# Design review: a minibinder against a bacterial UspA-domain protein

The target is a UspA domain-containing protein from Bacteria, a member of the universal stress protein family. The binder is a minibinder of 82 residues. Everything below is in silico: the structures are modelled, and the outcomes are predictions of binding taken from a model's own view of the interface, not measurements.

Target sequence: MEKRRCTMKVLLAIDDSTCSSSAVESLIKQSRPAETEVLVLHAIESGKLMPISYSYGMGPIFPQDYTAIVQQWRSEGEALAARAVQRLEAAGFKVSSQVEEGDARDVILNCAQSWHPDLILMGSHGRKGLDRFMLGSVSEAITRHAPCSVEVVRTPAVAA

Starting binder sequence: MTAEELRRRLERIIDEHPGPETYVPQVIPLPGGRLRVIISRAANPNERTEFLVDPRRGTVRVREPRYLSDRLLRRVMEAFFA

The starting design met the target with two elements. Its fourth strand lay beside the target strand running from Ser149 to Arg154, with backbone hydrogen bonds from binder Gly58, Val60 and Val62 to target Arg154, Val152 and Val150. From the same strand, binder Arg61 formed a salt bridge with target Glu151 and a hydrogen bond to target Gln30. The binder's second helix covered a neighboring patch: Asp70 paired with target Arg144, Leu73 and Met77 sat against target Thr143, and Phe81 lay near the helix's end against target Phe133 and Arg154. The loop between strand and helix, residues 63 to 69, ran close to target Arg144.

Each mutant below carried one mutation, made in the working design of the moment.

## 1. R66K

The first mutation was R66K, in the loop between strand and helix, and predicted affinity was essentially unchanged. Binder Arg66 had made only slight contact with target Arg144, and Lys66 did the same. Both side chains are long and positively charged, so the swap probably offered the target little that was new. The starting sequence remained the working design.

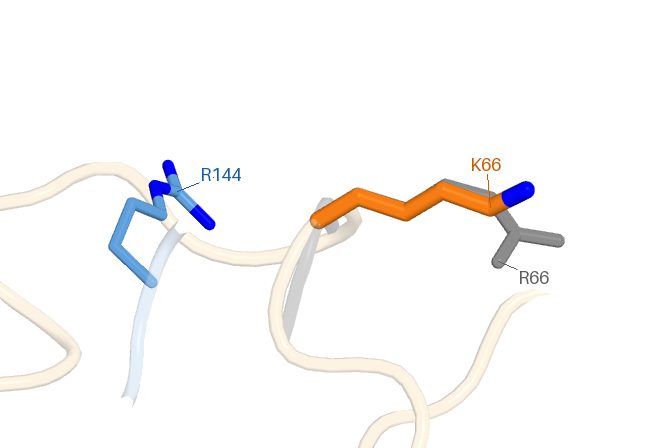
Close-up of R66K, with the old side chain in gray, the new one in orange and target Arg144 in blue. These views use one predicted model apiece and draw its polar contacts as dashes; the description keeps to bonds found in a majority of the models.

## 2. F81N

F81N replaced an aromatic side chain near the end of the binder's second helix with a small polar one. The mutant was predicted to bind about as well as the working design, which stayed as it was. Phe81 had rested against target Phe133 and Arg154. Asn81 touched target Arg132 and Phe133 instead, and its side chain hydrogen-bonded to the backbone of Phe133. That new polar contact may have offset the lost aromatic surface. Elsewhere, binder Val60 gained contact with Phe133, while binder Arg61 lost its hydrogen bond to target Gln30.

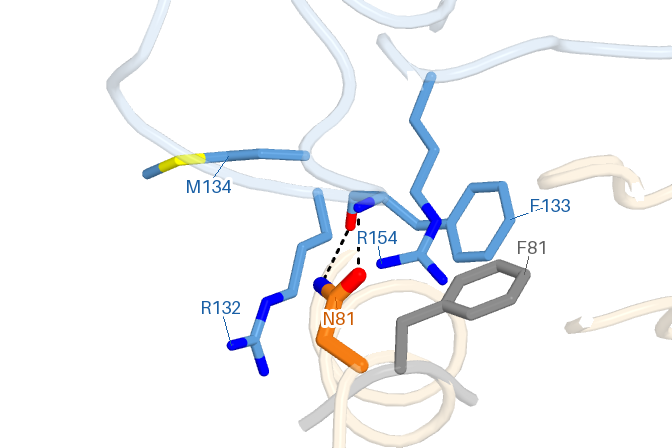
Close-up of F81N with target residues Arg132, Phe133, Met134 and Arg154.

## 3. R57K

R57K, at the loop residue just before the fourth strand, gave a poorer predicted binder, so it was not kept. Arg57 had packed against target Gln30. Lys57 could not be placed with confidence, so its contacts are unknown. The positive charge was retained, which means charge alone does not account for the loss, and the modelled contacts offer no firmer explanation.

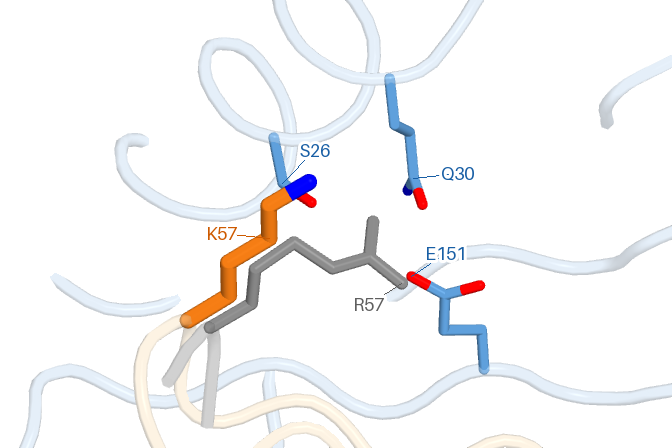
Close-up of R57K with target residues Ser26, Gln30 and Glu151.

## 4. E78N

With E78N, on the second helix, there was no meaningful change in predicted affinity, and the working design was retained. Glu78 had only grazed target Phe133 and Leu135. Asn78 packed on target Met134, and its side chain hydrogen-bonded to the backbone of Leu135. At the same time, neighboring binder Phe81 lost its contact with target Phe133. The gain and the loss may have cancelled.

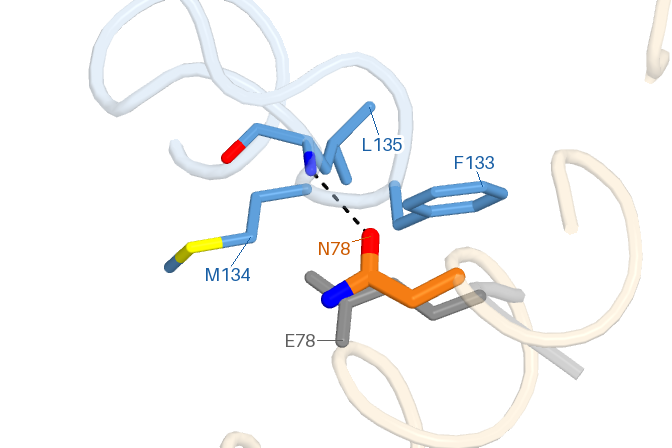
Close-up of E78N with target residues Phe133, Met134 and Leu135.

## 5. R66E

R66E returned to the loop position of the first mutant, this time reversing the charge. Again the predicted binding was about level, and the working design did not change. Glu66 made the same marginal contact with target Arg144 that Arg66 had made, while binder Met77 picked up a contact with target Val152. Since neither the conservative swap nor the reversal mattered, this side chain probably contributed little in this version of the interface.

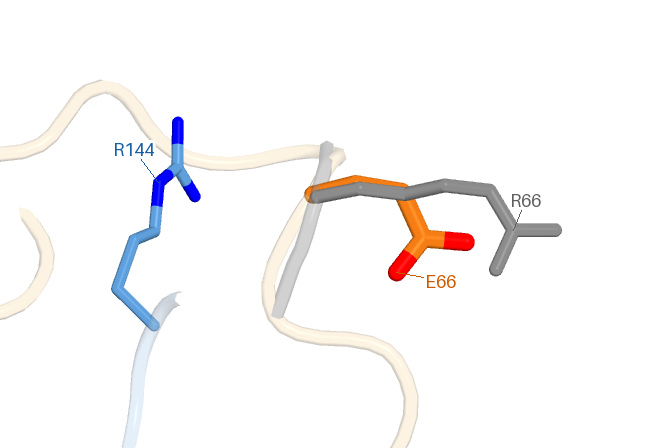
Close-up of R66E with target residue Arg144.

## 6. R61H

R61H altered the charged residue in the middle of the binder's fourth strand, and a large predicted loss followed. Arg61 had hydrogen-bonded to target Gln30, packed on target Leu119 and Glu151, and formed a salt bridge with Glu151. His61 had no reliable modelled position. Histidine is shorter and often uncharged, so it was probably a weak substitute for arginine beside an acidic residue. The mutation was dropped.

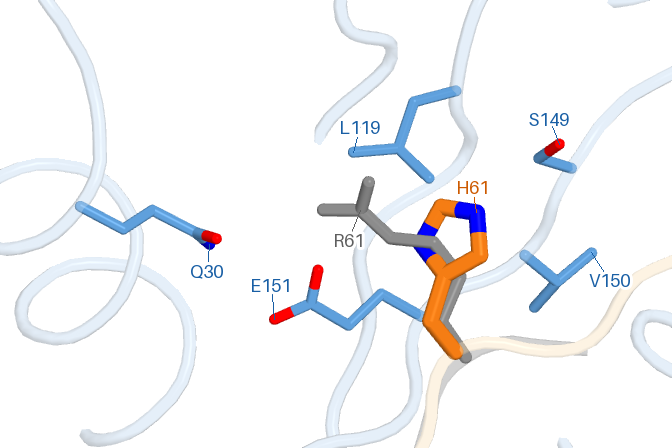
Close-up of R61H with target residues Gln30, Leu119, Ser149, Val150 and Glu151.

## 7. E64G

E64G removed a side chain from the loop that follows the fourth strand. This mutant was a far better predicted binder and became the working design. Glu64 had made no lasting contact with the target, and Gly64 only brushed Ser149, so the differences lay around it. Binder Arg66 now placed side-chain hydrogen bonds on the backbones of target Thr143 and Cys148, and Met77 reached target Val152. In exchange, Val62 lost its contact with Thr143, and Pro65 lost both its packing on target Arg144 and its backbone hydrogen bond there. Glycine's flexibility may have let the loop settle into this different arrangement.

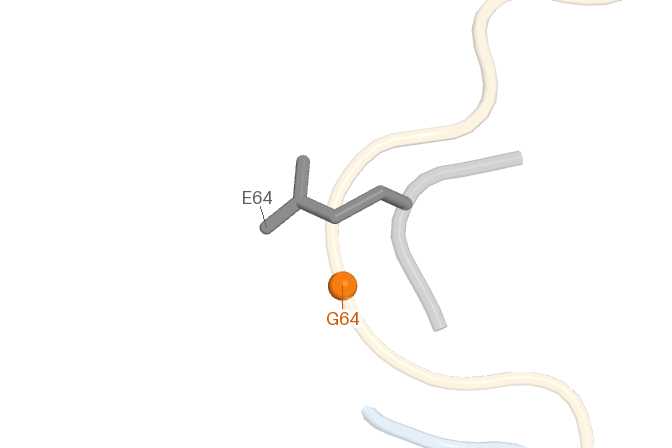
Close-up of E64G, with the old binder laid onto the new pose.

## 8. R61E

R61E, made in the new working design, reversed the charge at the central strand position. It was expected to reduce affinity greatly, and was rejected. Arg61 had packed on target Leu119 and Glu151 and held a salt bridge with Glu151. Glu61 occupied much the same place, also touching target Ser149, but set a negative charge close to that of Glu151. Repulsion in place of attraction is the likely reason. Binder Phe81 also lost contact with target Phe133.

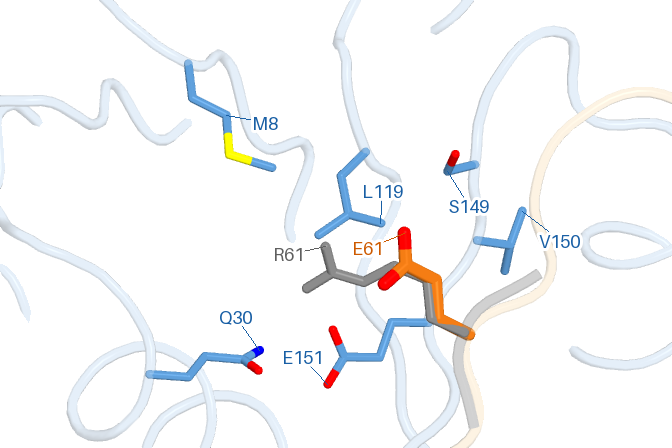
Close-up of R61E with target residues Met8, Gln30, Leu119, Ser149, Val150 and Glu151.

## 9. S69P

S69P, in the loop just ahead of the second helix, left predicted affinity about where it was. Ser69 had made a faint contact with target Arg144, and Pro69 made none that held. So little was at stake in the original contact that its loss probably cost little. The working design stayed in place.

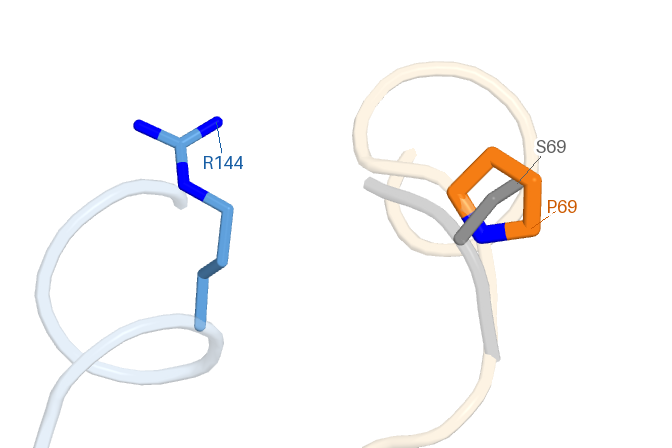
Close-up of S69P with target residue Arg144.

## 10. T49V

T49V changed a residue on the binder's third strand, away from the target. The outcome was a near tie, and the mutation was not adopted. Neither Thr49 nor Val49 had a steady contact with the target. Several contacts shifted elsewhere: binder Arg61 gained packing on Ser149, but Arg66 lost its hydrogen bond to the backbone of Cys148, Arg74 lost its packing on target Glu140, and Met77 moved off Thr143. Binder Asp70 also came near Glu140, which has the same charge. The contacts do not show how these shifts balanced out.

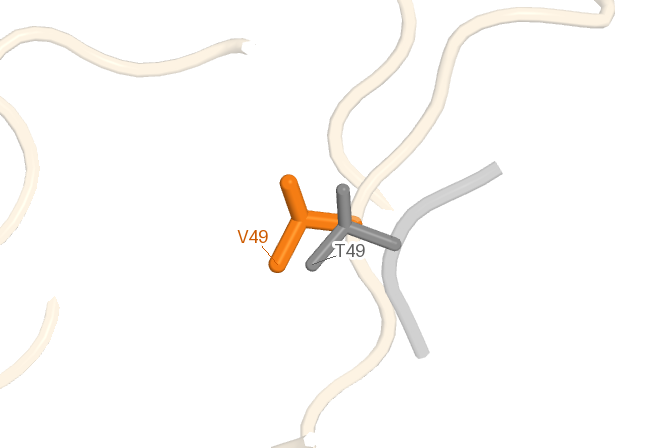
Close-up of T49V on the binder's third strand.

## 11. L73E

L73E put an acidic side chain on the target-facing side of the second helix. Predicted affinity decreased sharply, so the working design was kept. Leu73 had packed on target Thr143 and Arg144. Glu73 gained a salt bridge with Arg144 but gave up the contact with Thr143, and binder Met77 lost its contacts with Thr143 and Val152. Arg66 also lost its bond to Cys148. Binder Asp70 already paired with Arg144, so a second acid there probably could not repay the lost greasy surface.

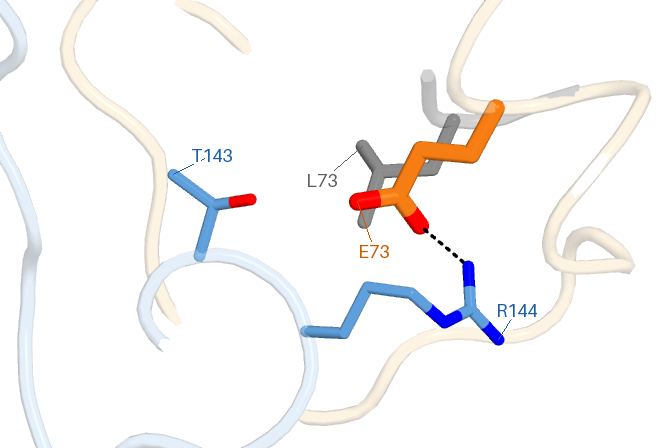
Close-up of L73E with target residues Thr143 and Arg144.

## 12. E78K

E78K revisited the second-helix position where asparagine had been tried, and brought a predicted loss. In this working design, Glu78 packed on target Met134 and Leu135 and its side chain hydrogen-bonded to the backbone of Leu135. Lys78 merely skimmed Leu135, and binder Phe81 lost its contact with Phe133. Losing the hydrogen bond, which Asn78 had been able to make, may be part of the reason. The mutation was set aside.

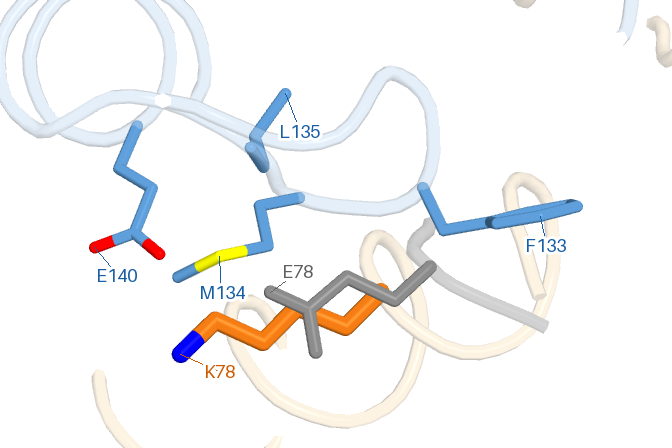
Close-up of E78K with target residues Phe133, Met134, Leu135 and Glu140.

## 13. G64N

G64N put a side chain back at the loop position that had become glycine. The result was a much poorer predicted binder, and Gly64 was retained. Asn64 had no steady contact with the target. Around it, the starting arrangement largely returned: Val62 packed on Thr143 and Pro65 regained its contacts with Arg144, while Arg66 lost its hydrogen bonds to the backbones of Thr143 and Cys148. As both glutamate and asparagine fared far worse than glycine, the loop probably needs the freedom that glycine allows.

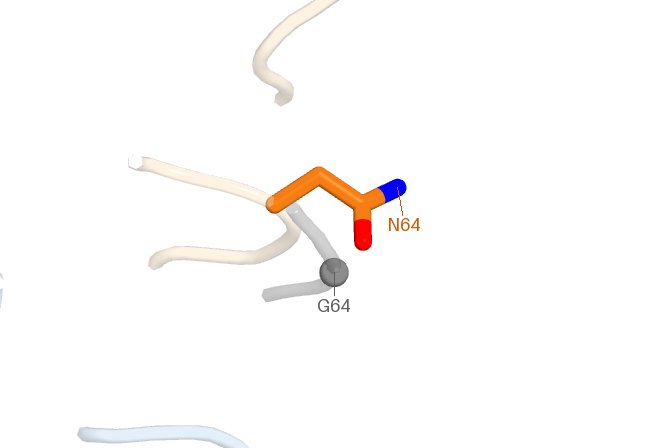
Close-up of G64N, with the old binder laid onto the new pose.

## 14. V60A

V60A trimmed a side chain on the binder's fourth strand, and a predicted gain followed, making this the working design. The backbone hydrogen bonding with target Val152 was the same before and after. The one recorded addition was binder Arg61 packing on Ser149. A smaller side chain may simply fit better here, but the contacts do not establish that.

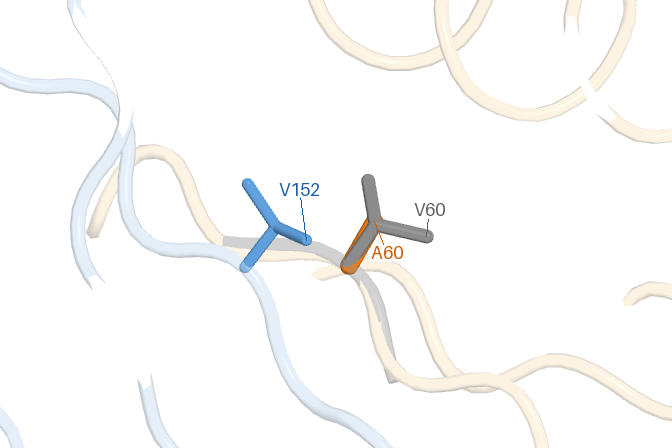
Close-up of V60A with target residue Val152.

## 15. F81R

F81R returned to the end of the second helix, and it was predicted to weaken binding severely. Phe81 now packed on target Phe133, Val152 and Arg154, with a backbone hydrogen bond to Arg154. Arg81 could not be modelled with confidence. A positive charge near target Arg132 and Arg154 was probably unwelcome, whereas the uncharged Asn81 had been tolerated in the starting design. The mutation was not carried forward.

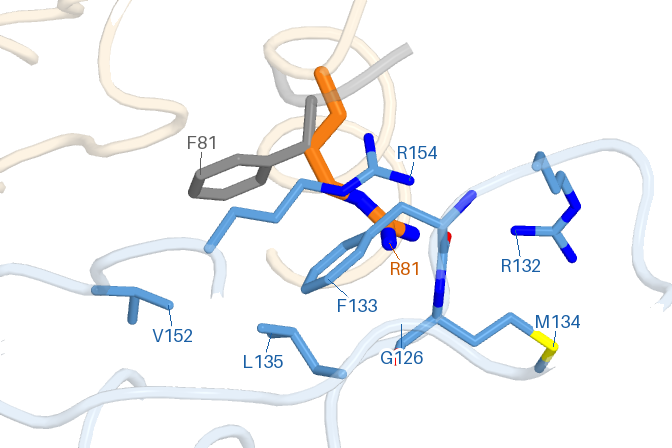
Close-up of F81R, laid onto the earlier design's pose, with target residues Gly126, Arg132, Phe133, Met134, Leu135, Val152 and Arg154.

## The final design

The best design overall was the V60A mutant, which combines E64G and V60A. It is a far better predicted binder than the starting design, and its interface was modelled with confidence.

Final binder sequence: MTAEELRRRLERIIDEHPGPETYVPQVIPLPGGRLRVIISRAANPNERTEFLVDPRRGTARVRGPRYLSDRLLRRVMEAFFA

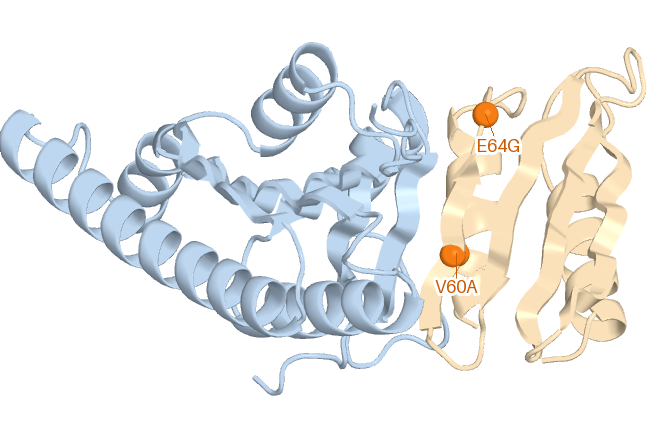
The whole final complex, with the target in pale blue, the binder in pale orange and the side chains that differ from the start as orange spheres.

## What this target wants from a binder

The predictions favor a strand that pairs through its backbone with target residues 150 to 154, carrying an arginine at position 61 to meet Glu151. Histidine and glutamate there both brought large predicted losses. Position 60 did better with alanine than with valine, though the reason is unclear. Arginine was preferred to lysine at position 57.

After the strand, position 64 should be glycine; both side chains tested there were much poorer. With glycine in place, Arg66 reached the backbones of Thr143 and Cys148, but its replacements were tested only before that change, so its present value is unknown.

On the second helix, position 73 calls for a greasy side chain against Thr143 and Arg144, with Asp70 left to pair with Arg144. Position 78 accepted glutamate or asparagine but not lysine. Position 81 suits phenylalanine; asparagine was tolerated in the starting design, and arginine should be avoided. In general, the predictions advise against placing acids beside Glu151 or adding positive charge near Arg132 and Arg154.